# Designing an antibody Fv against a Spiroplasma KH domain-containing protein

The target was a KH domain-containing protein from an unclassified Spiroplasma.

Target sequence (residues unprefixed): MMNYINTVKILISPIVKDINNIQIRMLNENDNELEILIMTSDSDLARLIGKKGLIIDSICRLVNVKASREQKRIKVSLEAFNE

Starting Fv (heavy chain H:, light chain L:, each numbered sequentially): VH: QVQLVQSGAEVKKPGSSVKVSCKASGGSFSILAISWVRQAPGQGLEWMGWIMTIDGTTNYAQKFQGRVIITADESSNTAYMELNSLKSEDTAVYYCAKLYLKFIYGEGPGIYLTMDIWGQGTMVTVSS VL: DIVLTQTPLSLPVSLGDQASISCRSSQSLVDSSGDNWLHWYLQKPGQSPKLLIYKGSNRFSGVPDRFSGSGSGTDFTLKISRVEAEDLGVYFCSQGYDPRSTTFGAGTKLELK

The predicted pose of the binder on its target:
Amino acid sequence: MMNYINTVKILISPIVKDINNIQIRMLNENDNELEILIMTSDSDLARLIGKKGLIIDSICRLVNVKASREQKRIKVSLEAFNE
Amino acid sequence: QVQLVQSGAEVKKPGSSVKVSCKASGGSFSILAISWVRQAPGQGLEWMGWIMTIDGTTNYAQKFQGRVIITADESSNTAYMELNSLKSEDTAVYYCAKLYLKFIYGEGPGIYLTMDIWGQGTMVTVSS
Amino acid sequence: DIVLTQTPLSLPVSLGDQASISCRSSQSLVDSSGDNWLHWYLQKPGQSPKLLIYKGSNRFSGVPDRFSGSGSGTDFTLKISRVEAEDLGVYFCSQGYDPRSTTFGAGTKLELK
């Protein structure tokens, strides 16, 4: 529920330039599954991906540890805004 | 609105190299990734490779591996494509294109792309 | 490499006709969230390619609604409901599913009879 959005926000805040311009949405949550979408600017998308994708991979692994303790599978999508 | 402006046409001799530039301006302050595609006269489109501008990570088409070097200068919003050991078959229009990326984690990290904004093209003619 | 097969390679039309172009992929282009990474481009004579349809069915900004994309997985179709003179040129499908080996169809030339 709200814990996952806050968890993602905490994890990405030190990485992005402007946390207030980032949308984090729970697309689906049920007893077994979570779908999280992170939408950013192009420049913050680059910061979140990081060298060889290591930053986004680390973020997703940490969220998945939390989800696994609550017996949920996660999917995290990261895209830039279409403007 | 993003615009991609490429360097001017070039005439080259076989065995030489060419370096084409692609400068992004307008719209977004920074471009995440740039792809290069070429088109020989009367032929279809052929992908050459792309670069992630933030860290210089590249992906090259197998056909061009060892002959193509794609670089970027983030501070000037400019990408470059250098093609070495030119042959007459390399005569083509060379395009840069901005990439739109999606990243998905959950079934293994996946990256998916669209080439949404294209440069005007650079004609490179290779003749003796 | 993912092979994209376009049919037909040449499509003669009269203005006002409906046109339909097919793109078949050697493997599925759908990602785990349901997005199809098949795109359509139009290249008018003397111009760079322009994005028409992305992710199978989405019209890019400024593309008229007479253009529509459909299909999923391996079979995709671009339709033009009423062909206008400005629609003439070569249409390419492209896949962005494999970022290490992006490929294009051979092209379909839409031309007047």
């Amino acid at each position: 529920m709200m814990n996952y959005i806050n968890t993602v926000k905490i994890l990405i805040s030190p990485i992005v330039k402007d946390i207030n311009n980032i949308q984090i949405r729970m697309l689906n949550e049920n007893d077994n599954e979570l779908e999280i979408l992170i939408m950013t600017s192009d420049s913050d998308l680059a910061r979140l991906i990081g060298k060889k994708g290591l930053i986004i991979d680390s973020i997703c692994r940490l969220v998945n540890v939390k989800a696994s303790r609550e017996q949920k599978r996660i999917k995290v999508s990261l895209e830039a805004f279409n403007e | 609105q993003v615009q991609l402006v490429q360097s001017g046409a070039e005439v080259k001799k076989p065995g030489s190299s060419v370096k084409v530039s692609c400068k992004a301006s307008g719209g977004s302050f920074s471009i995440l990734a740039i792809s290069w595609v070429r088109q020989a006269p009367g032929q279809g489109l052929e992908w050459m490779g792309w670069i992630m501008t933030i860290d210089g990570t590249t992906n090259y088409a197998q056909k061009f591996q060892g002959r193509v070097i794609i670089t970027a200068d983030e501070s000037s919003n400019t990408a470059y494509m250098e093609l070495n050991s030119l042959k007459s078959e390399d005569t083509a229009v060379y395009y840069c294109a901005k990439l739109y990326l999606k990243f998905i984690y959950g079934e293994g990290p996946g990256i998916y792309l669209t080439m949404d904004i294209w440069g005007q093209g650079t004609m490179v003619t290779v003749s003796s | 490499d993912i092979v994209l097969t376009q049919t037909p390679l040449s499509l003669p039309v009269s203005l006002g006709d409906q046109a339909s172009i097919s793109c078949r992929s050697s493997q599925s282009l759908v990602d785990s969230s349901g997005d199809n990474w098949l795109h359509w481009y139009l290249q008018k004579p003397g111009q760079s390619p322009k994005l028409l349809i992305y992710k199978g069915s989405n019209r890019f900004s400024g593309v008229p609604d007479r253009f529509s994309g459909s299909g999923s997985g391996t079979d995709f179709t671009l339709k033009i409901s009423r062909v206008e003179a400005e629609d003439l040129g070569v249409y390419f499908c492209s896949q962005g599913y494999d970022p290490r080996s992006t490929t294009f169809g051979a092209g379909t030339k839409l031309e007047l009879k």

Every structure and outcome here came from a computational prediction, not from an experiment.

## 1. H:L101M and H:E107G

Both substitutions lay in CDR-H3. H:Leu101 grazed the target's Leu45, Leu78, Glu79 and Ala80, while H:Glu107 had no consistent partner. When the pair was modeled, the complex was stabilized, and this design became the parent for the next.

H:Met101 kept the same light contacts, H:Gly107 brushed Lys75, and H:Ile104 stopped packing against Lys75. These contacts did not explain the gain or show which substitution produced it.

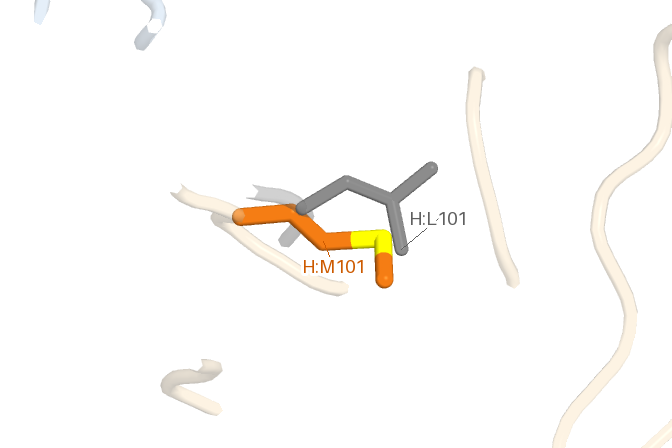
H:L101M, with the old side chain gray and the new one orange; target residues, blue in close-ups, were too distant to draw here. The close-ups each come from a single predicted structure, whose polar contacts are dashed; the text follows the consensus of the predictions, so the two can differ.

## 2. H:K102M and L:Y54N

H:Lys102 in CDR-H3 lay against Glu79 on a target strand, and L:Tyr54 in CDR-L2 packed and hydrogen-bonded with Asn82. Benchmarked against the parent, the variant ranked far lower for predicted binding and was dropped.

No reliable bound arrangement emerged. Removing a positive charge beside Glu79, or the ring against Asn82, could have been responsible.

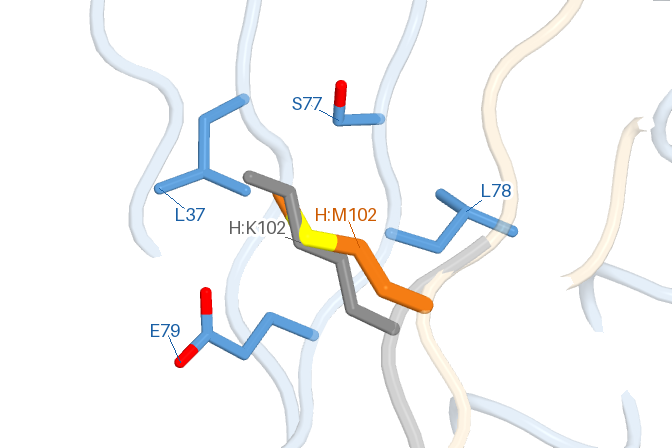
H:K102M with target Leu37, Ser77, Leu78 and Glu79.

## 3. L:S32T

L:Ser32 in CDR-L1 hydrogen-bonded to Lys75. The modeled complex suggested that threonine left binding essentially unchanged, so the parent stayed.

L:Thr32 kept the bond, and H:Ile104 regained its packing against Lys75. The site apparently accommodated an extra methyl group without benefiting from it.

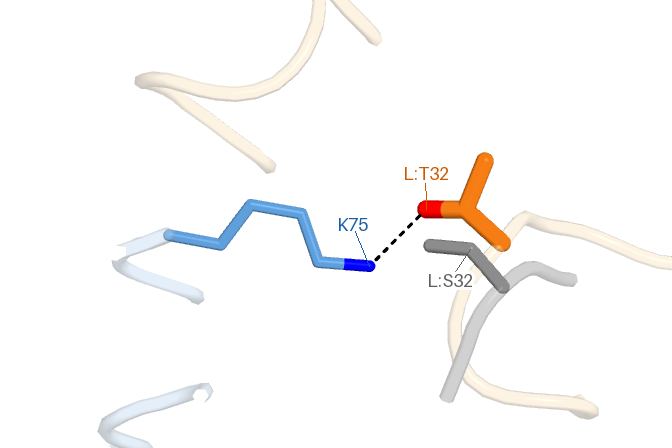
L:S32T with target Lys75.

## 4. H:K102N and L:S32R

H:Lys102 rested against Glu79, and L:Ser32 bonded to Lys75. The variant was expected to bind far less tightly than the parent and was discarded.

The Fv could not be placed with confidence. Asparagine removed a positive charge near an acid, while arginine added one near a lysine; either might have hurt.

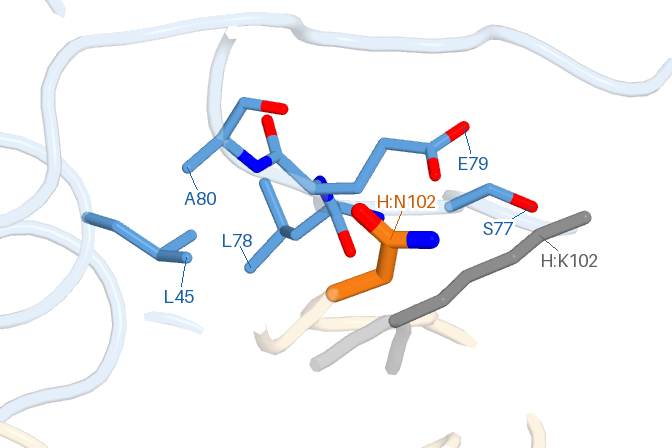
H:K102N, laid onto the parent's pose, with target Leu45 and Ser77 through Ala80.

## 5. H:M101N

H:Met101 made only glancing contact with Leu45, Leu78, Glu79 and Ala80. When asparagine was modeled there, the complex was severely destabilized, and methionine was retained.

The prediction gave no trustworthy interface. Since leucine and methionine both supported a complex, this position probably needed a hydrophobic side chain, perhaps to hold CDR-H3 in shape.

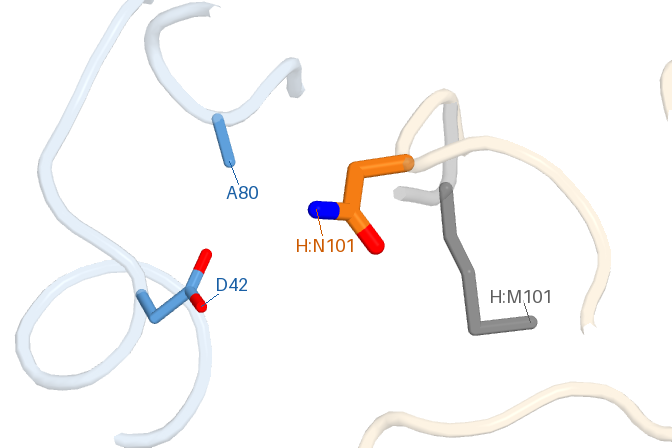
H:M101N with target Asp42 and Ala80.

## 6. H:K98N

H:Lys98, at the base of CDR-H3, formed a salt bridge with Asp42 on a target helix. Compared with the parent, the variant ranked lower for predicted binding and was set aside.

H:Asn98 found no lasting partner. L:Ser32 also lost its bond to Lys75, although H:Ile104 gained packing there. The likeliest cost was the salt bridge, which a short, neutral amide could not replace.

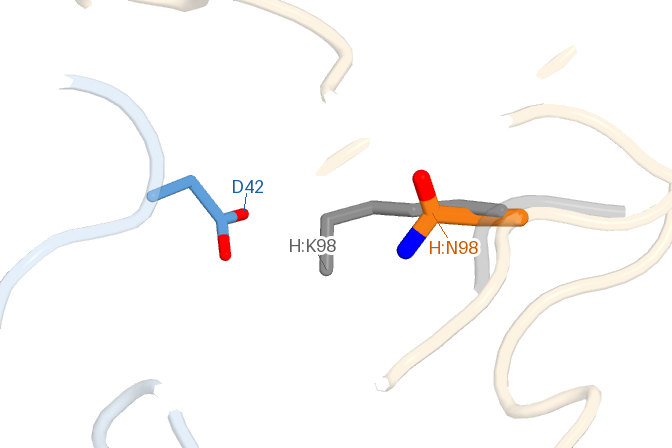
H:K98N with target Asp42.

## 7. H:Y100H

H:Tyr100 in CDR-H3 packed against Glu79 and hydrogen-bonded to it. The modeled complex suggested that histidine tightened binding, and this design became the parent.

H:His100 preserved both interactions and added packing against Ala80. Its smaller ring may have fitted the strand more closely while still offering a hydrogen-bond donor.

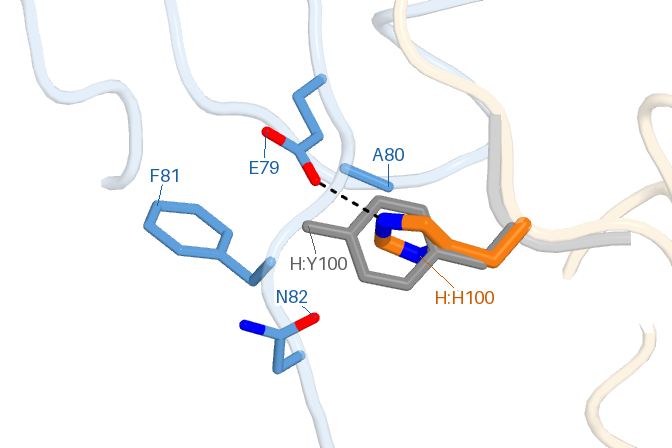
H:Y100H with target Glu79, Ala80, Phe81 and Asn82.

## 8. L:S32A and L:K55R

In this parent, L:Ser32 only skimmed Asn28, Glu35 and Lys75, while L:Lys55 in CDR-L2 formed a salt bridge with Glu79. The variant was predicted to bind less tightly and was not kept.

L:Ala32 packed against Lys75 and bonded to it through its own backbone. L:Arg55 maintained the bridge, but H:His100 lost its packing against Glu79. The bulkier arginine may have crowded that shared partner, though its effect was not isolated.

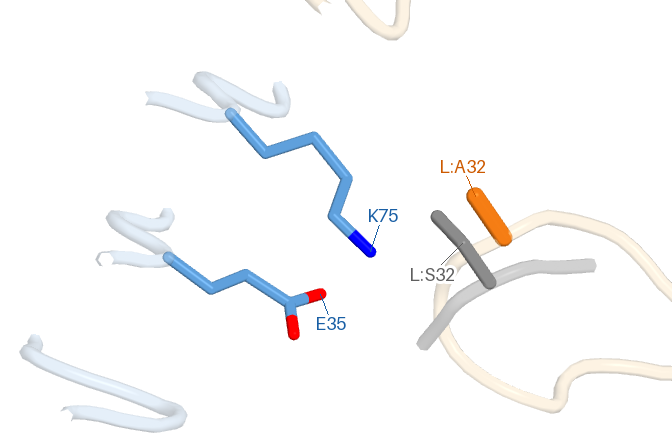
L:S32A with target Glu35 and Lys75.

## 9. H:S30L and H:G107R

H:Ser30 in CDR-H1 lightly touched Asp42, as H:Gly107 did Lys75. When both substitutions were modeled, the stability of the complex was about the same, and the parent stood.

H:Leu30 packed against Ser43, H:Arg107 packed and formed a salt bridge with Glu33, and H:Tyr105 gained contact with Leu78. The cost of desolvating and ordering larger side chains may have offset these additions.

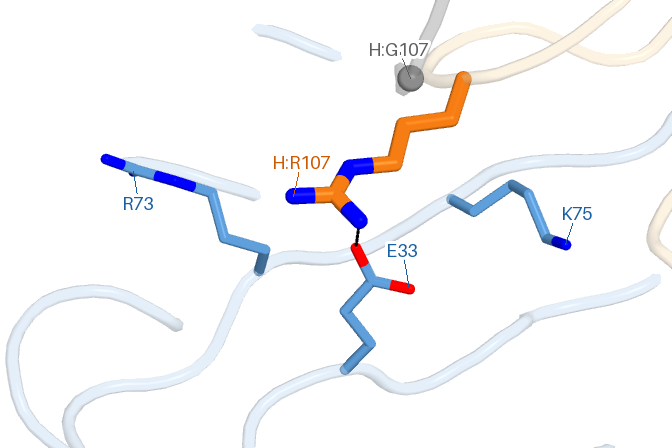
H:G107R with target Glu33, Arg73 and Lys75.

## 10. L:Y54W

L:Tyr54 met Asn82, in the target's C-terminal tail, through packing and a hydrogen bond. Benchmarked against the parent, the variant ranked about equally for predicted binding, so tyrosine stayed.

L:Trp54 kept the packing without the bond, suggesting that aromatic surface mattered more here than the hydroxyl.

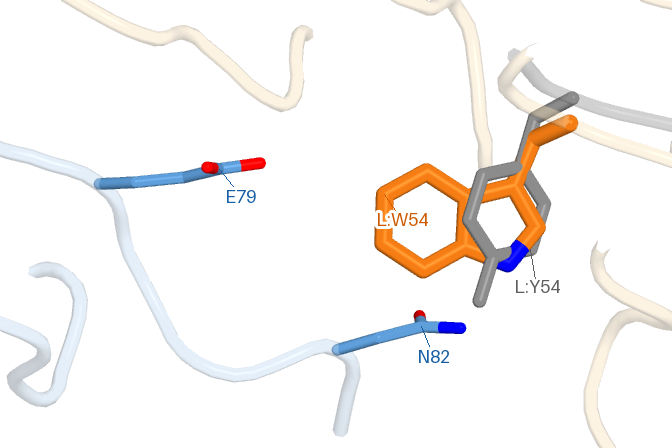
L:Y54W with target Glu79 and Asn82.

## 11. H:H100N and H:G107E

H:His100 bonded to Glu79 and packed against it and Ala80; H:Gly107 grazed Lys75. The modeled complex suggested that these substitutions loosened binding, and neither was carried forward.

H:Asn100 traded histidine's contacts for a hydrogen bond to Asn82. H:Glu107 gained packing and a salt bridge with Arg73 and a backbone bond with Ile74, but sat near the like-charged Glu33. The L:Ser32 backbone also bonded to Lys75. Losing the ring's contacts, repulsion from Glu33, or both plausibly outweighed the gains.

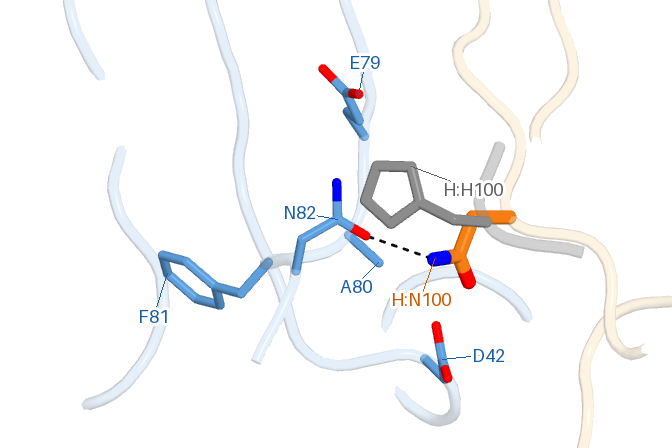
H:H100N with target Asp42 and Glu79 through Asn82.

## 12. H:K102N

H:Lys102, which packed against Glu79, was now changed alone. The variant was expected to bind far more weakly than the parent, so lysine remained.

Again no dependable pose emerged, showing that this substitution could cause a collapse like that of design 4 without L:S32R. Methionine had also fared badly, albeit in a pair, so the important feature was probably lysine's charge rather than its length alone.

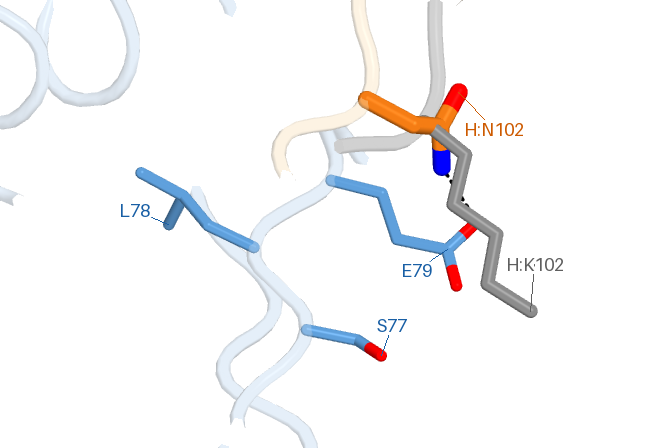
H:K102N with target Ser77, Leu78 and Glu79.

## 13. H:I54F and H:D116E

H:Ile54 in CDR-H2 lay against Ala46 and Gly50, while H:Asp116 in CDR-H3 had no persistent target contact. When the pair was modeled, the complex was stabilized, making this the new parent.

H:Phe54 extended its packing to Ile49. H:Glu116 packed against Asn82 and Glu83 and hydrogen-bonded to Asn82 and the Glu83 backbone, despite the nearby negative charge. Framework residue H:Val2 gained contact with Glu83, and H:Leu32 with Asp42, while H:Asp55 lost its hold on Lys51 and Lys52. Better coverage of the helix and a longer reach to the tail were both plausible causes, but could not be separated.

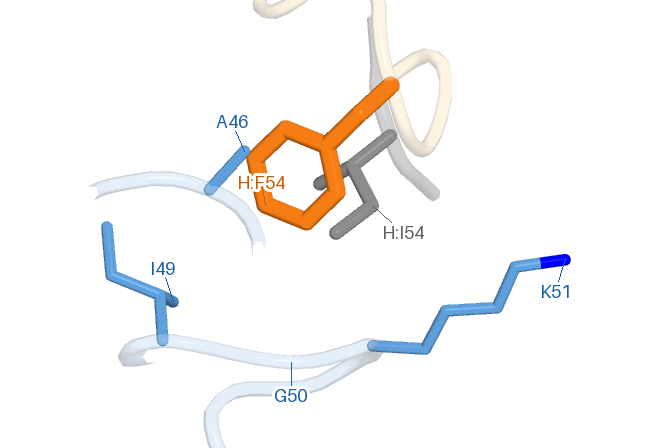
H:I54F with target Ala46, Ile49, Gly50 and Lys51.

## 14. H:D55Q and H:Y105E

H:Asp55 in CDR-H2 now only brushed Lys51 and Lys52. H:Tyr105 in CDR-H3 packed against Ile56, Cys60 and Leu78 and paired backbones with Val76. Against the parent, the variant ranked far lower for predicted binding and was dropped.

H:Gln55 bonded to the Gly50 backbone. H:Glu105 kept the Val76 and Cys60 contacts but lost Ile56 and Leu78 and lay near Asp57. Elsewhere, some contacts with Asp42 and Glu83 disappeared. A carboxylate on a hydrophobic patch beside another acid was the likelier cause, though H:D55Q could have contributed.

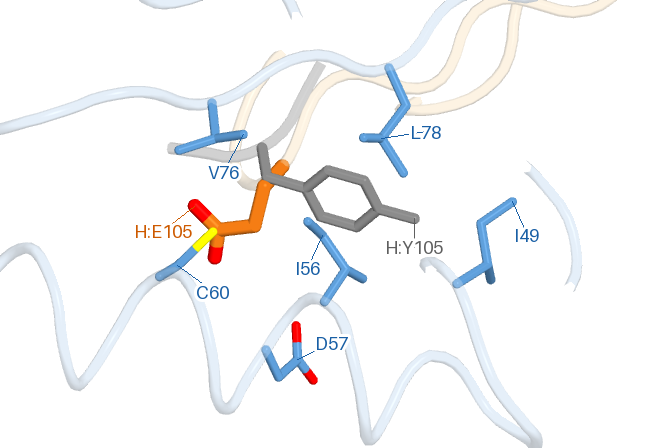
H:Y105E with target Ile49, Ile56, Asp57, Cys60, Val76 and Leu78.

## 15. H:L32W

H:Leu32 in CDR-H1 nestled against Asp42, Leu45 and Ala46, and its backbone bonded to Asp42. The modeled complex suggested that tryptophan loosened binding, so leucine was kept.

H:Trp32 scarcely reached Asp42, and neighboring H:Ile31 took over packing against the helix. H:Phe54 lost Gly50, while H:Val2 and H:Lys98 stopped packing against Glu83. The indole was probably too large for the site and shifted the surrounding interface.

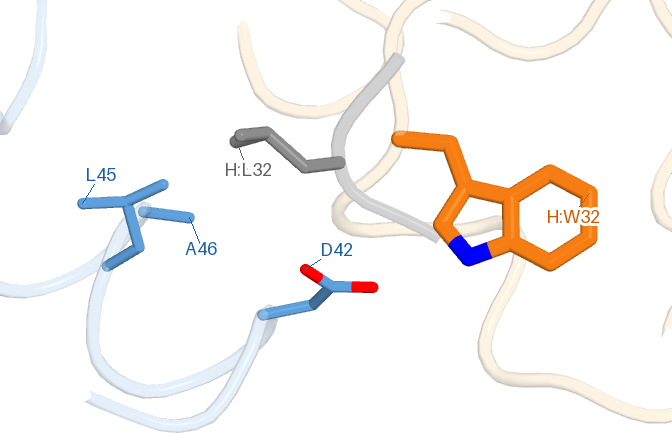
H:L32W with target Asp42, Leu45 and Ala46.

## 16. H:I117N and L:S33R

H:Ile117, at the end of CDR-H3, packed against Glu83, and L:Ser33 in CDR-L1 grazed Leu27, Glu35 and Ser77. The variant was predicted to bind less tightly than the parent and was not adopted.

L:Arg33 packed against Leu27, and H:Asp55 bonded to the Lys52 backbone. However, H:Asn117 hardly touched Glu83, H:Val2 and H:Lys98 lost their packing there, and H:Leu32 lost its bond to Asp42. Loosening around the tail may have explained the decline, though neither substitution was tested alone.

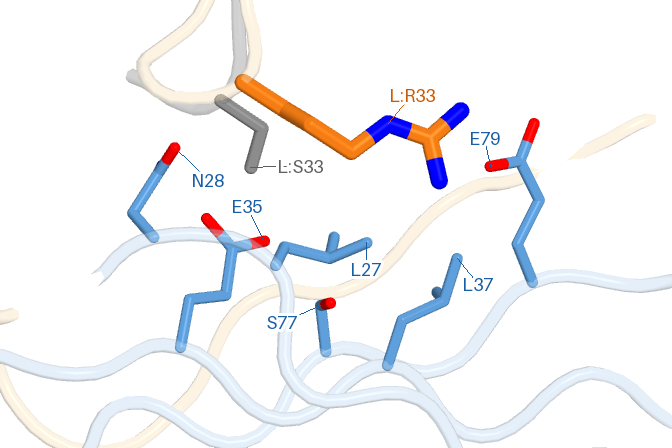
L:S33R with target Leu27, Asn28, Glu35, Leu37, Ser77 and Glu79.

## What the target wanted from a binder

Design 13 was the best overall, carrying H:I54F, H:Y100H, H:L101M, H:E107G and H:D116E. Its interface was modeled with confidence, and its predicted binding ranked far above that of the starting Fv.

Final sequence: VH: QVQLVQSGAEVKKPGSSVKVSCKASGGSFSILAISWVRQAPGQGLEWMGWIMTFDGTTNYAQKFQGRVIITADESSNTAYMELNSLKSEDTAVYYCAKLHMKFIYGGGPGIYLTMEIWGQGTMVTVSS VL: DIVLTQTPLSLPVSLGDQASISCRSSQSLVDSSGDNWLHWYLQKPGQSPKLLIYKGSNRFSGVPDRFSGSGSGTDFTLKISRVEAEDLGVYFCSQGYDPRSTTFGAGTKLELK

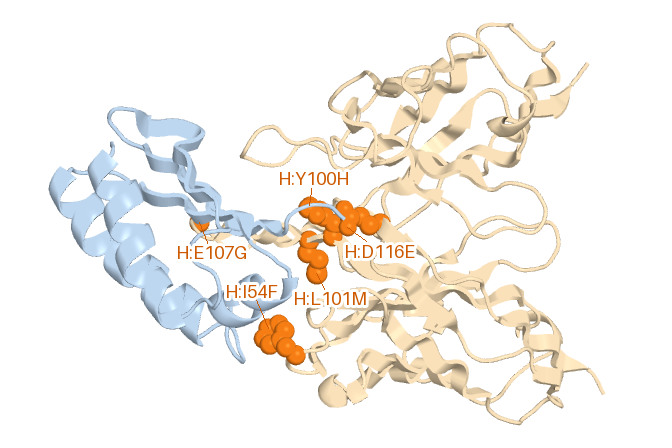
The final complex, with the target pale blue, the binder pale orange and side chains differing from the start as orange spheres.

The predictions favored a CDR-H3 running along the target's strand, with the backbones of H:Met101, H:Phe103 and H:Tyr105 bonded to Ala80, Leu78 and Val76, respectively. They also favored positive charges facing the target's acids: H:Lys102 and L:Lys55 at Glu79, and H:Lys98 at Asp42 and Glu83. Single substitutions most clearly supported lysine at H:102 and H:98, a hydrophobic residue at H:101, and histidine over tyrosine at H:100.

Against the helices, the predictions preferred a medium-sized hydrophobic residue at H:32 and, on evidence from paired substitutions only, aromatic rings at H:54 and H:105. At the tail, either tyrosine or tryptophan served at L:54, while support for H:Glu116 and hydrophobic H:Ile117 again came from pairs.

The predictions argued against neutralizing H:Lys98 or H:Lys102, putting a small polar residue at H:101, crowding H:32 with tryptophan and, probably, placing an acid at H:105. Extra contacts at the rim, even a salt bridge, did not by themselves ensure tighter predicted binding.